The surface that this antibody Fv covered on Cryptosporidium small nuclear ribonucleoprotein E ran from a helix, across a short loop, to a group of strands, and mixed hydrophobic side chains with charged ones. All structures and binding effects described here were model predictions, and experiments might show something different.

Target sequence: MSSQTKRKTQKMMLQPINQIFHLFTSKQKVQIWLYDHKDLVLEGVIQGFDEYMNIVLDQASEVYTKKEVRKETSVGKLLLRGENISLICECK

Starting binder: VH: EVQLVQSGAEVKKPGASVKVSCKASGYTFAYRHTHWVRQAPGQGLEWIGGIFPLFDMPIYRRKFQGRVTMTADTSTSTVYMELSSLRSEDTAVYYCARREVYSFEYWGQGTLVTVSS VL: DVQVTQSPSSLSASVGDRVTITCRSSQSYYNRYAQDFFSWYLHKPGKAPQLLIYEASNRASGVPDRFSGSGSGTDFTLTISSLQPEDFATYYCMQSIASVMTFGQGTKVEIK

In silico complex, binder last:
Amino acid sequence: MSSQTKRKTQKMMLQPINQIFHLFTSKQKVQIWLYDHKDLVLEGVIQGFDEYMNIVLDQASEVYTKKEVRKETSVGKLLLRGENISLICECK
Amino acid sequence: EVQLVQSGAEVKKPGASVKVSCKASGYTFAYRHTHWVRQAPGQGLEWIGGIFPLFDMPIYRRKFQGRVTMTADTSTSTVYMELSSLRSEDTAVYYCARREVYSFEYWGQGTLVTVSS
Amino acid sequence: DVQVTQSPSSLSASVGDRVTITCRSSQSYYNRYAQDFFSWYLHKPGKAPQLLIYEASNRASGVPDRFSGSGSGTDFTLTISSLQPEDFATYYCMQSIASVMTFGQGTKVEIK
């Protein structure tokens, strides 16, 4: 990744990192959607993050949903690179 | 070029406080974590804590919780680490370092803090 | 909390030797979606530490290819394939977990 690409990516990521900071401080359980995993959602509590939106989730689960059947697999503490994230939202 | 320049050596008595500065240049200061690592004589590297200036968000190693305060001044691109209630075992070289994807690529030159009675 | 045990604590070697240093963490992370946040540093007296390896296996800029990192989960290894005179130093591993950094206790590599 070129230095120019990194700077552009960093600038575009500022507003999403504010959302991550809010979710981190509120200790809310989150759902995280990944670009390349259509049927998979990651759930957990944000324990840490960085300026590239790399995230550490605690109490994390892999949640697969197919044909209205939900399968959840607990994975504990999970490392996630920010470049794979398509959406982060609160888990209700 | 990335540079981290620290304040000069300090000599302190037990029970006092020390405040070490780390001035950053060559990058967007607010968007990078700055951490502190020390090495006491004959000892290994020991992580103290860090701060993310964008959110004024410090995190400290539990051992130092209550004795350390880290602050950032974005107008001068400077991080400060203050360690209070000094003991002789706090004698060490204190380094600031810029975090890059959970590793430390750029380091300050180090600040010797000597605590003696 | 996380413990990182580094071995050996010291070793003696000659120029040209293959050197292997290991670190074991008391905790692993589910890392299907990211590489392990594990790094290696070289430290000489009077100088700041120098990053050698980040994310377990990636060489930092300007680091010679004789340095390689490997491992995942709890077990990580630094290998120096052919030791050079400038490689006599103390080496440290570090693991980052939940924004907390934990160094191993160090390995001093000395001339035989």

Binder residues carry H: for the heavy chain or L: for the light chain, and target residues have no prefix. Numbering is sequential along each chain shown. Each variant was built on and compared with the baseline, the best design up to that point.

The predicted effect of L:Y29F on binding was positive. In CDR-L1, L:Tyr29 had rested against the strand residues Val56, Lys77 and Leu79, and phenylalanine kept the latter two contacts. Nothing new formed to explain the gain, though a ring without a hydroxyl may have suited these largely nonpolar surroundings. This variant became the baseline.

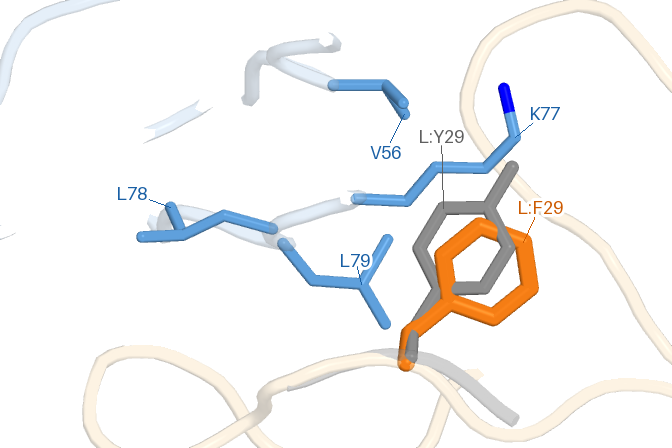
L:Y29F is shown with the old side chain in gray, the new one in orange, and target residues Val56, Lys77, Leu78 and Leu79 in blue. Here and below, any dashes link polar atoms that lie close in one sampled model; the text follows the consensus of the predictions, so the two can differ.

The complex bearing H:F52E was predicted to be looser than the baseline complex. The ring of H:Phe52, in CDR-H2, had lain against Glu51, whereas glutamate made no lasting contact. H:Met57 also lost its packing on Phe49, although L:Phe37 gained contact with Leu79. Placing one carboxylate near another probably added repulsion to the loss of packing, and the change was dropped.

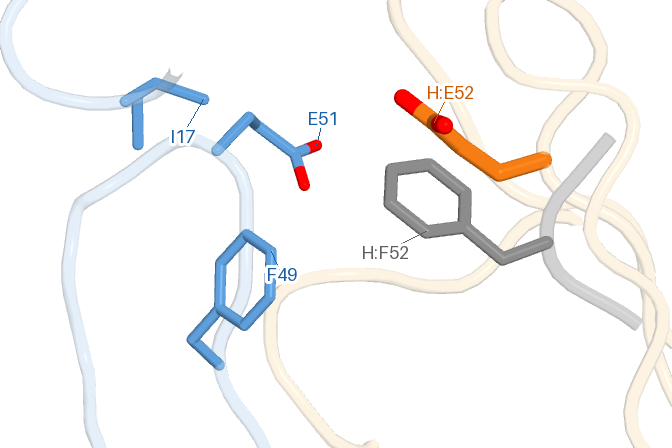
H:F52E is shown with Ile17, Phe49 and Glu51.

L:F29L gave what was computed to be a far poorer binder than the baseline. L:Phe29 had packed against Lys77 and Leu79, but with leucine the binder could not be placed reliably, so its contacts were unknown. Since both tyrosine and phenylalanine fared better, this position seemed to need a flat aromatic ring as well as hydrophobicity. Phenylalanine stayed.

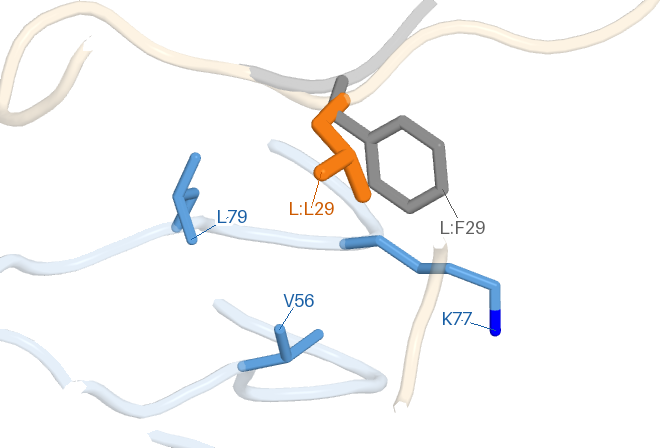
L:F29L appears beside Val56, Lys77 and Leu79.

For the L:Y30W variant, binding was expected to be much weaker than the baseline's. L:Tyr30, in CDR-L1, had hydrogen-bonded to Glu62 and nestled against Glu62, Val75 and Leu78, while its backbone paired with those of Lys77 and Leu79. Tryptophan yielded no dependable structure of the complex. It lacked the hydroxyl and may have been too bulky to preserve the backbone pairing, and it was not kept.

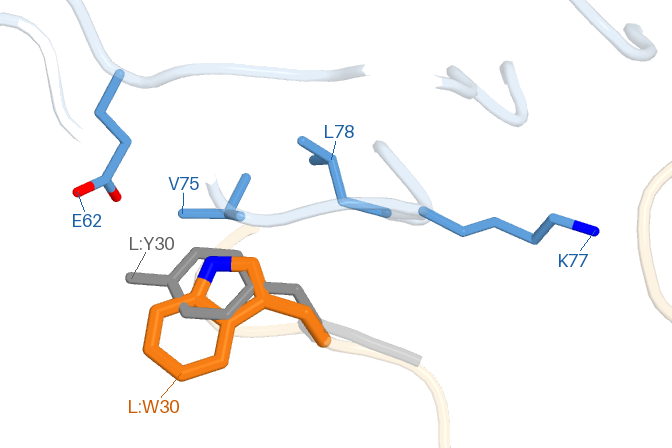
L:Y30W is drawn with Glu62, Val75, Lys77 and Leu78.

With H:F55Q engineered in, the binder was modelled as a looser partner for the target. H:Phe55, in CDR-H2, had covered Ile17, Asn18 and Phe21 on the helix, together with Phe49. Glutamine only grazed Asn18. A polar amide was presumably a poor match for this mostly hydrophobic patch, and the baseline stood.

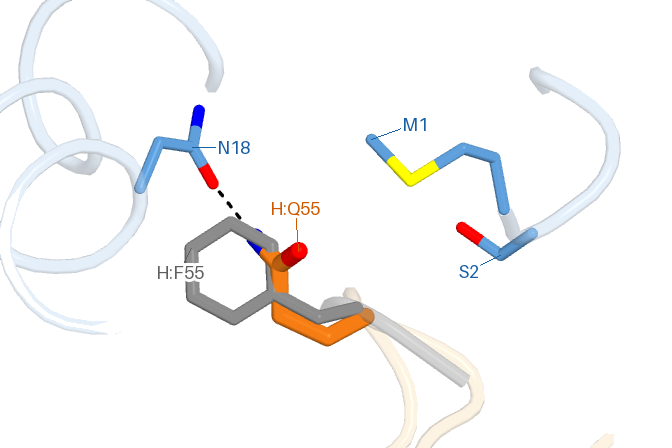
H:F55Q is shown with Met1, Ser2 and Asn18, the old binder laid onto the new pose.

The computed effect of H:F55G together with L:A34V was strongly negative. H:Phe55 had occupied the helical patch, and L:Ala34, in CDR-L1, had sat against Leu79, Leu80 and Arg81. The variant's position on the target was uncertain. Glycine removed a hydrophobic side chain and branched valine may have crowded the strand, but the damage could not be assigned to either alone. Neither was retained.

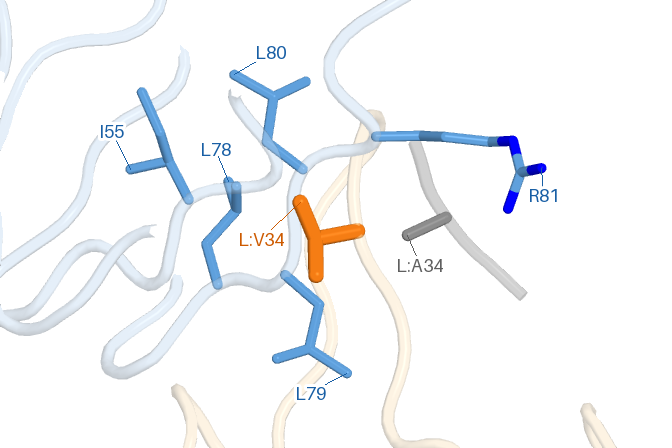
L:A34V is shown with Ile55, Leu78, Leu79, Leu80 and Arg81, the variant laid onto the earlier design's pose.

The complex carrying L:Y33N was predicted to be far looser than the baseline's. L:Tyr33, also in CDR-L1, had been surrounded by Leu34, His37, Leu40, Leu42, Leu78 and Leu80. It had also packed against and hydrogen-bonded to Glu62, with backbone hydrogen bonds to Arg81 and Asn84. No trustworthy pose emerged with asparagine, which was probably too short and polar to fill this leucine-rich pocket. Tyrosine remained.

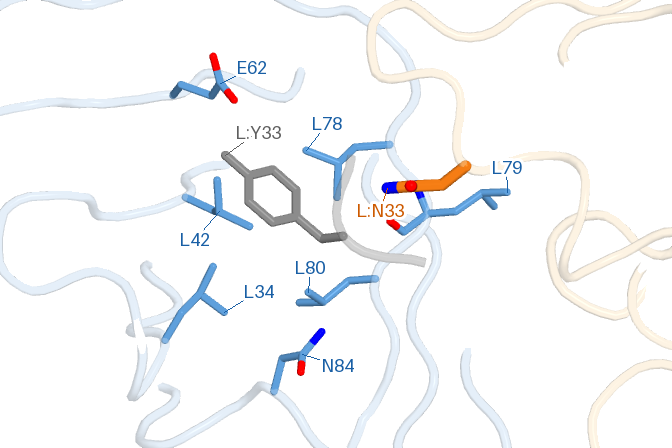
L:Y33N is shown with Leu34, Leu42, Glu62, Leu78 and Leu80, the variant laid onto the earlier design's pose.

Pairing L:Q27W with L:Y30L made a much poorer predicted binder than the baseline. In CDR-L1, L:Gln27 had only brushed Lys77, whereas L:Tyr30 had supplied both packing and a hydrogen bond to Glu62. The new complex was too uncertain for its contacts to be read. Losing the tyrosine was a plausible cause, given L:Y30W, but the bulky tryptophan at L:27 could also have contributed. Both changes were discarded.

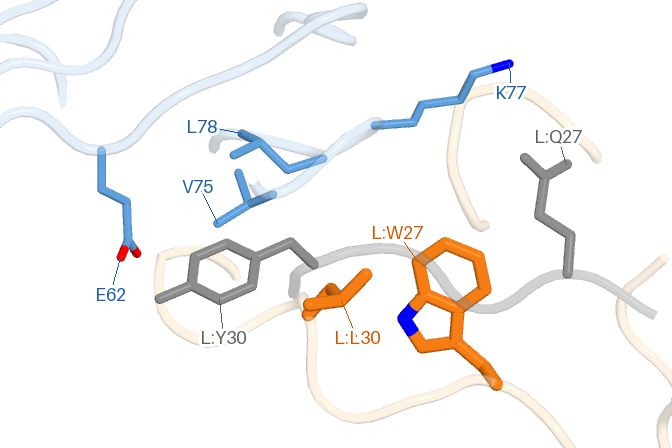
L:Y30L and L:Q27W appear with Glu62, Val75, Lys77 and Leu78.

For the H:F52D variant, expected binding fell far below the baseline's. Aspartate replaced the ring that had leaned on Glu51, and the binder found no well-defined placement. Both acids tried here thus fared worse than phenylalanine, consistent with lost packing and an unwelcome negative charge beside the target's acidic loop. The baseline was unchanged.

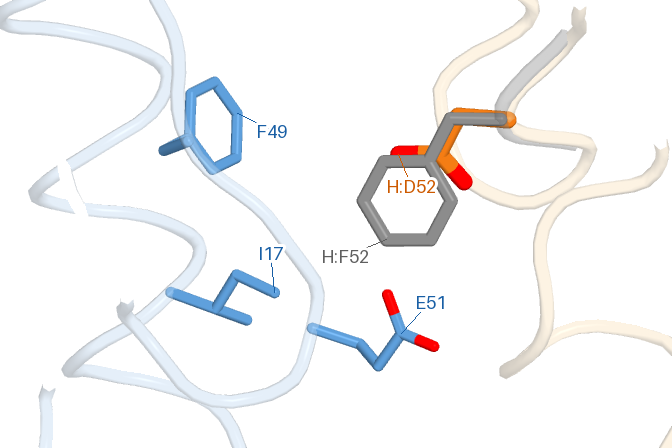
H:F52D is shown with Ile17, Phe49 and Glu51, the variant laid onto the earlier design's pose.

Once H:Y31D was introduced, the target was predicted to find the binder a far looser partner. H:Tyr31, in CDR-H1, had rested on Leu14, near the start of the target chain. No reliable arrangement was obtained with aspartate, whose small, charged side chain would presumably cover a leucine poorly. That modest contact did not fully explain so large a loss. The change was set aside.

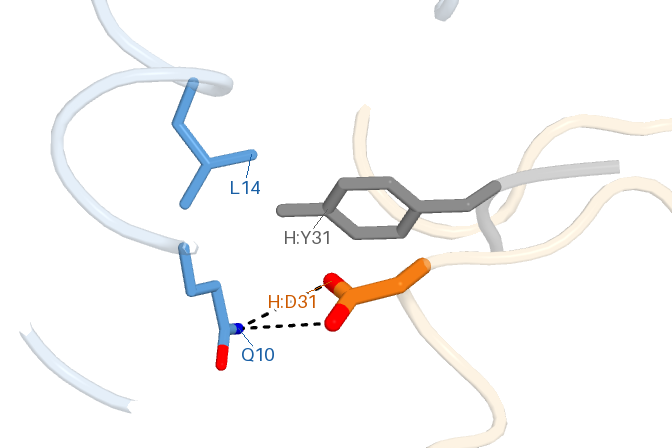
H:Y31D is drawn beside Gln10 and Leu14.

The modelled effect of H:H33I on binding was strongly positive. H:His33, in CDR-H1, had packed against Asp50. Isoleucine kept that contact and added both packing and a backbone hydrogen bond with Glu51, while H:Arg99 came into contact with Asp50. As its side chain cannot form hydrogen bonds, isoleucine probably helped through shape, letting the acidic loop settle closer. This variant became the baseline.

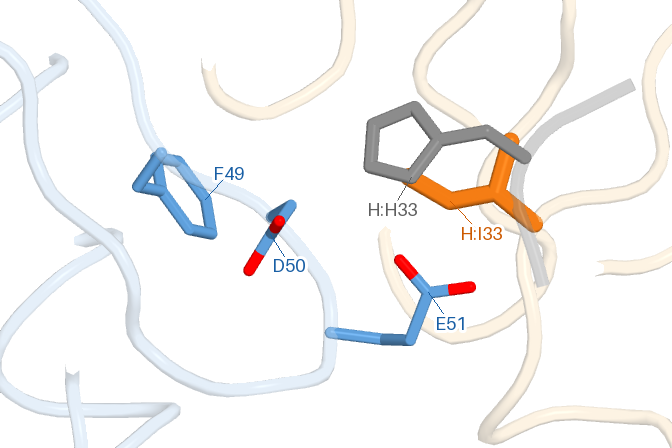
H:H33I is shown with Phe49, Asp50 and Glu51.

The complex bearing H:R32Q and H:F55V was predicted to be about as tight as the baseline's. In CDR-H1, H:Arg32 had only skimmed Glu51 and Tyr52, whereas glutamine hydrogen-bonded to Tyr52. Valine retained just Phe21 among the partners of H:Phe55, but neighbouring H:Leu54 picked up Ile17. A smaller hydrophobic residue may have been tolerable, or gains and losses may have cancelled. Neither change was carried forward.

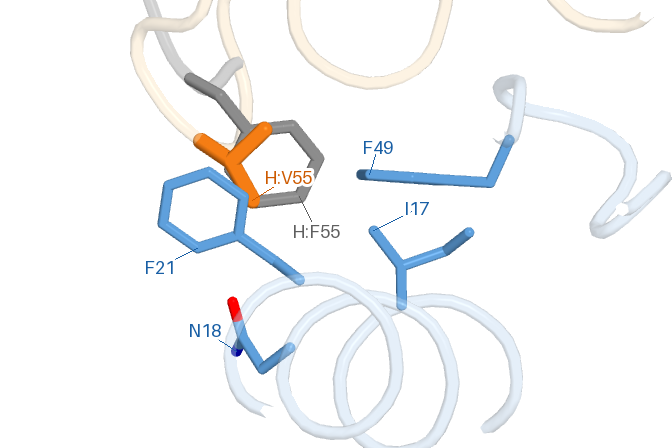
H:F55V appears with Ile17, Asn18, Phe21 and Phe49.

H:V101S with L:Q35G gave a better predicted binder than the baseline. In CDR-H3, serine preserved valine's backbone hydrogen bond to Tyr52, and in CDR-L1, glycine gave up a faint contact with Arg81. Elsewhere, Arg81 gained a hydrogen bond with H:Tyr102 and a backbone hydrogen bond with L:Ala34, and L:Ile97 met Leu79. Against this, H:Arg99 lost its packing on Asp50 and its backbone bond to Tyr52, and H:Tyr102 left Asn54. The benefit seemed to come from a resettling of the loops and could not be credited to either change alone. Both entered the baseline.

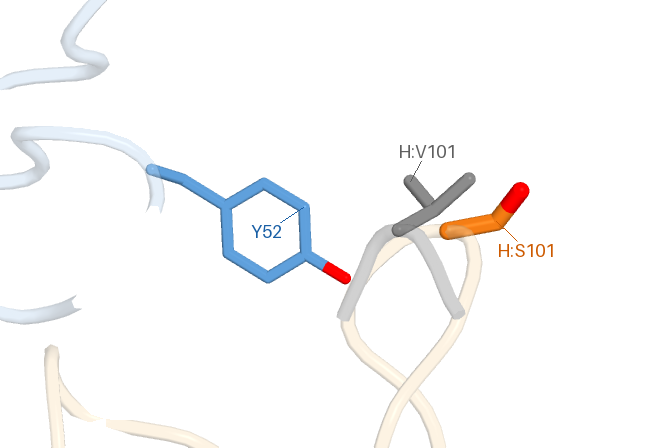
H:V101S is drawn beside Tyr52.

For the H:R99G variant, binding was expected to be weaker than the baseline's. There, H:Arg99 of CDR-H3 had formed salt bridges with Asp50 and Glu51 and lain against Tyr52. Glycine offered only a backbone hydrogen bond to Tyr52. H:Tyr102 regained Asn54, but the newly acquired bonds to Arg81 disappeared, as did the bond between H:Ser101 and Tyr52. Arginine probably both matched the local negative charge and supported nearby contacts, and it was retained.

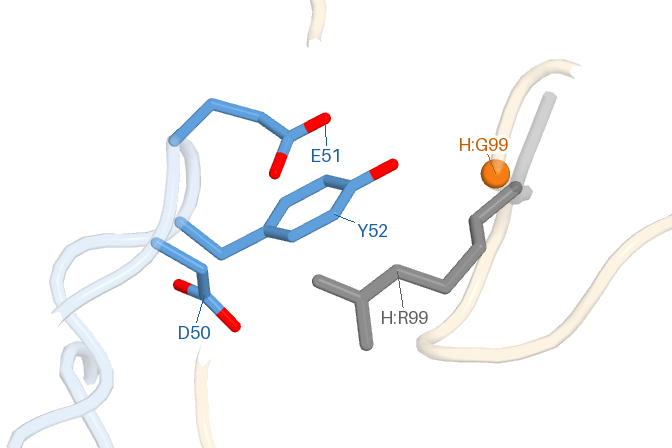
H:R99G is shown with Asp50, Glu51 and Tyr52.

With H:Y102N built in, the binder was computed to be an essentially unchanged partner. H:Tyr102, in CDR-H3, had packed against Tyr52 and hydrogen-bonded to Arg81. Asparagine still met Tyr52 and bonded to Asn54 instead. One polar contact apparently stood in for the other, and the baseline was left as it was.

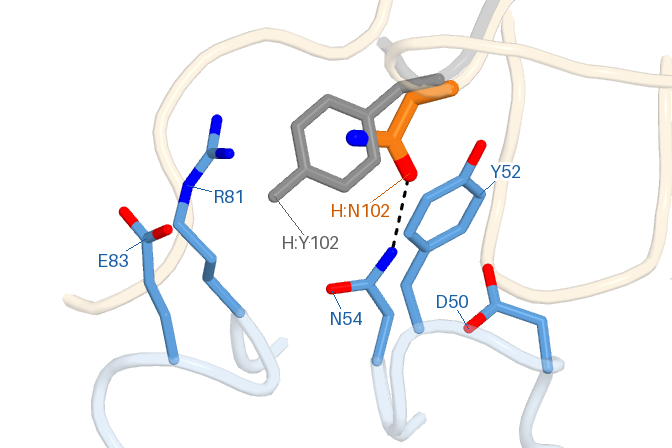
H:Y102N appears among Asp50, Tyr52, Asn54, Arg81 and Glu83.

The predicted effect of L:F37T on binding was neutral. L:Phe37, in CDR-L1, had rested against Asn54 and Arg81, while threonine had no persistent contact. H:Tyr102 shifted from Tyr52 to Asn54, gaining a hydrogen bond there, H:Arg99 traded packing on Tyr52 for Asp50, and L:Ala34 lost Leu80. These adjustments may have offset the missing ring, or the ring may have contributed little. The change was not adopted.

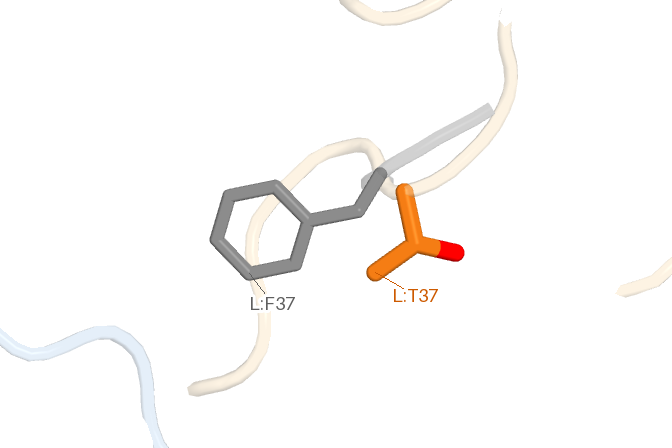
L:F37T is shown with the old binder laid onto the new pose and no target residue close enough to draw.

The best design overall combined L:Y29F, H:H33I, H:V101S and L:Q35G. It was predicted to bind far better than the start, and its interface was modelled with confidence.

Final binder: VH: EVQLVQSGAEVKKPGASVKVSCKASGYTFAYRITHWVRQAPGQGLEWIGGIFPLFDMPIYRRKFQGRVTMTADTSTSTVYMELSSLRSEDTAVYYCARRESYSFEYWGQGTLVTVSS VL: DVQVTQSPSSLSASVGDRVTITCRSSQSFYNRYAGDFFSWYLHKPGKAPQLLIYEASNRASGVPDRFSGSGSGTDFTLTISSLQPEDFATYYCMQSIASVMTFGQGTKVEIK

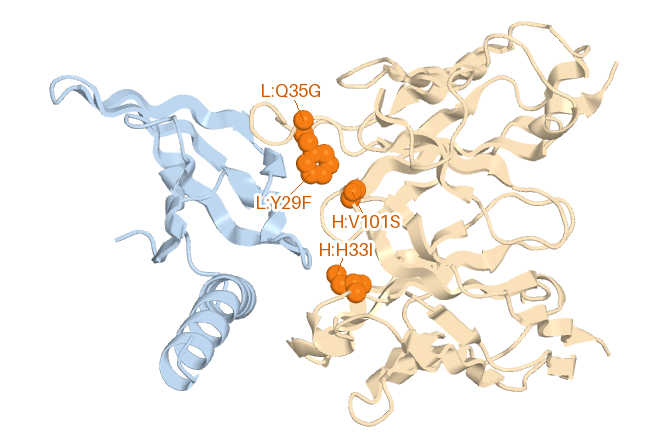
The whole final complex is shown with the target in pale blue, the binder in pale orange and the side chains that differ from the start as orange spheres.

Along the target's strands, the predictions favored an aromatic CDR-L1: phenylalanine at L:29 against Lys77 and Leu79, and tyrosines at L:30 and L:33, which combined hydrophobic packing, backbone pairing and hydrogen bonds to Glu62. Around Asp50 and Glu51, they favored isoleucine at H:33, phenylalanine at H:52 and the positive charge of H:Arg99. The helical patch appeared to want a hydrophobic side chain at H:55, and tyrosine was preferred to aspartate at H:31. Small residues at H:101 and L:35 were favored as a pair, while H:102 and L:37 each tolerated a smaller polar replacement. The predictions argued against putting acids at H:52 or H:31, removing the arginine at H:99, making H:55 polar, or exchanging the rings at L:29, L:30 and L:33 for side chains of a different size and shape.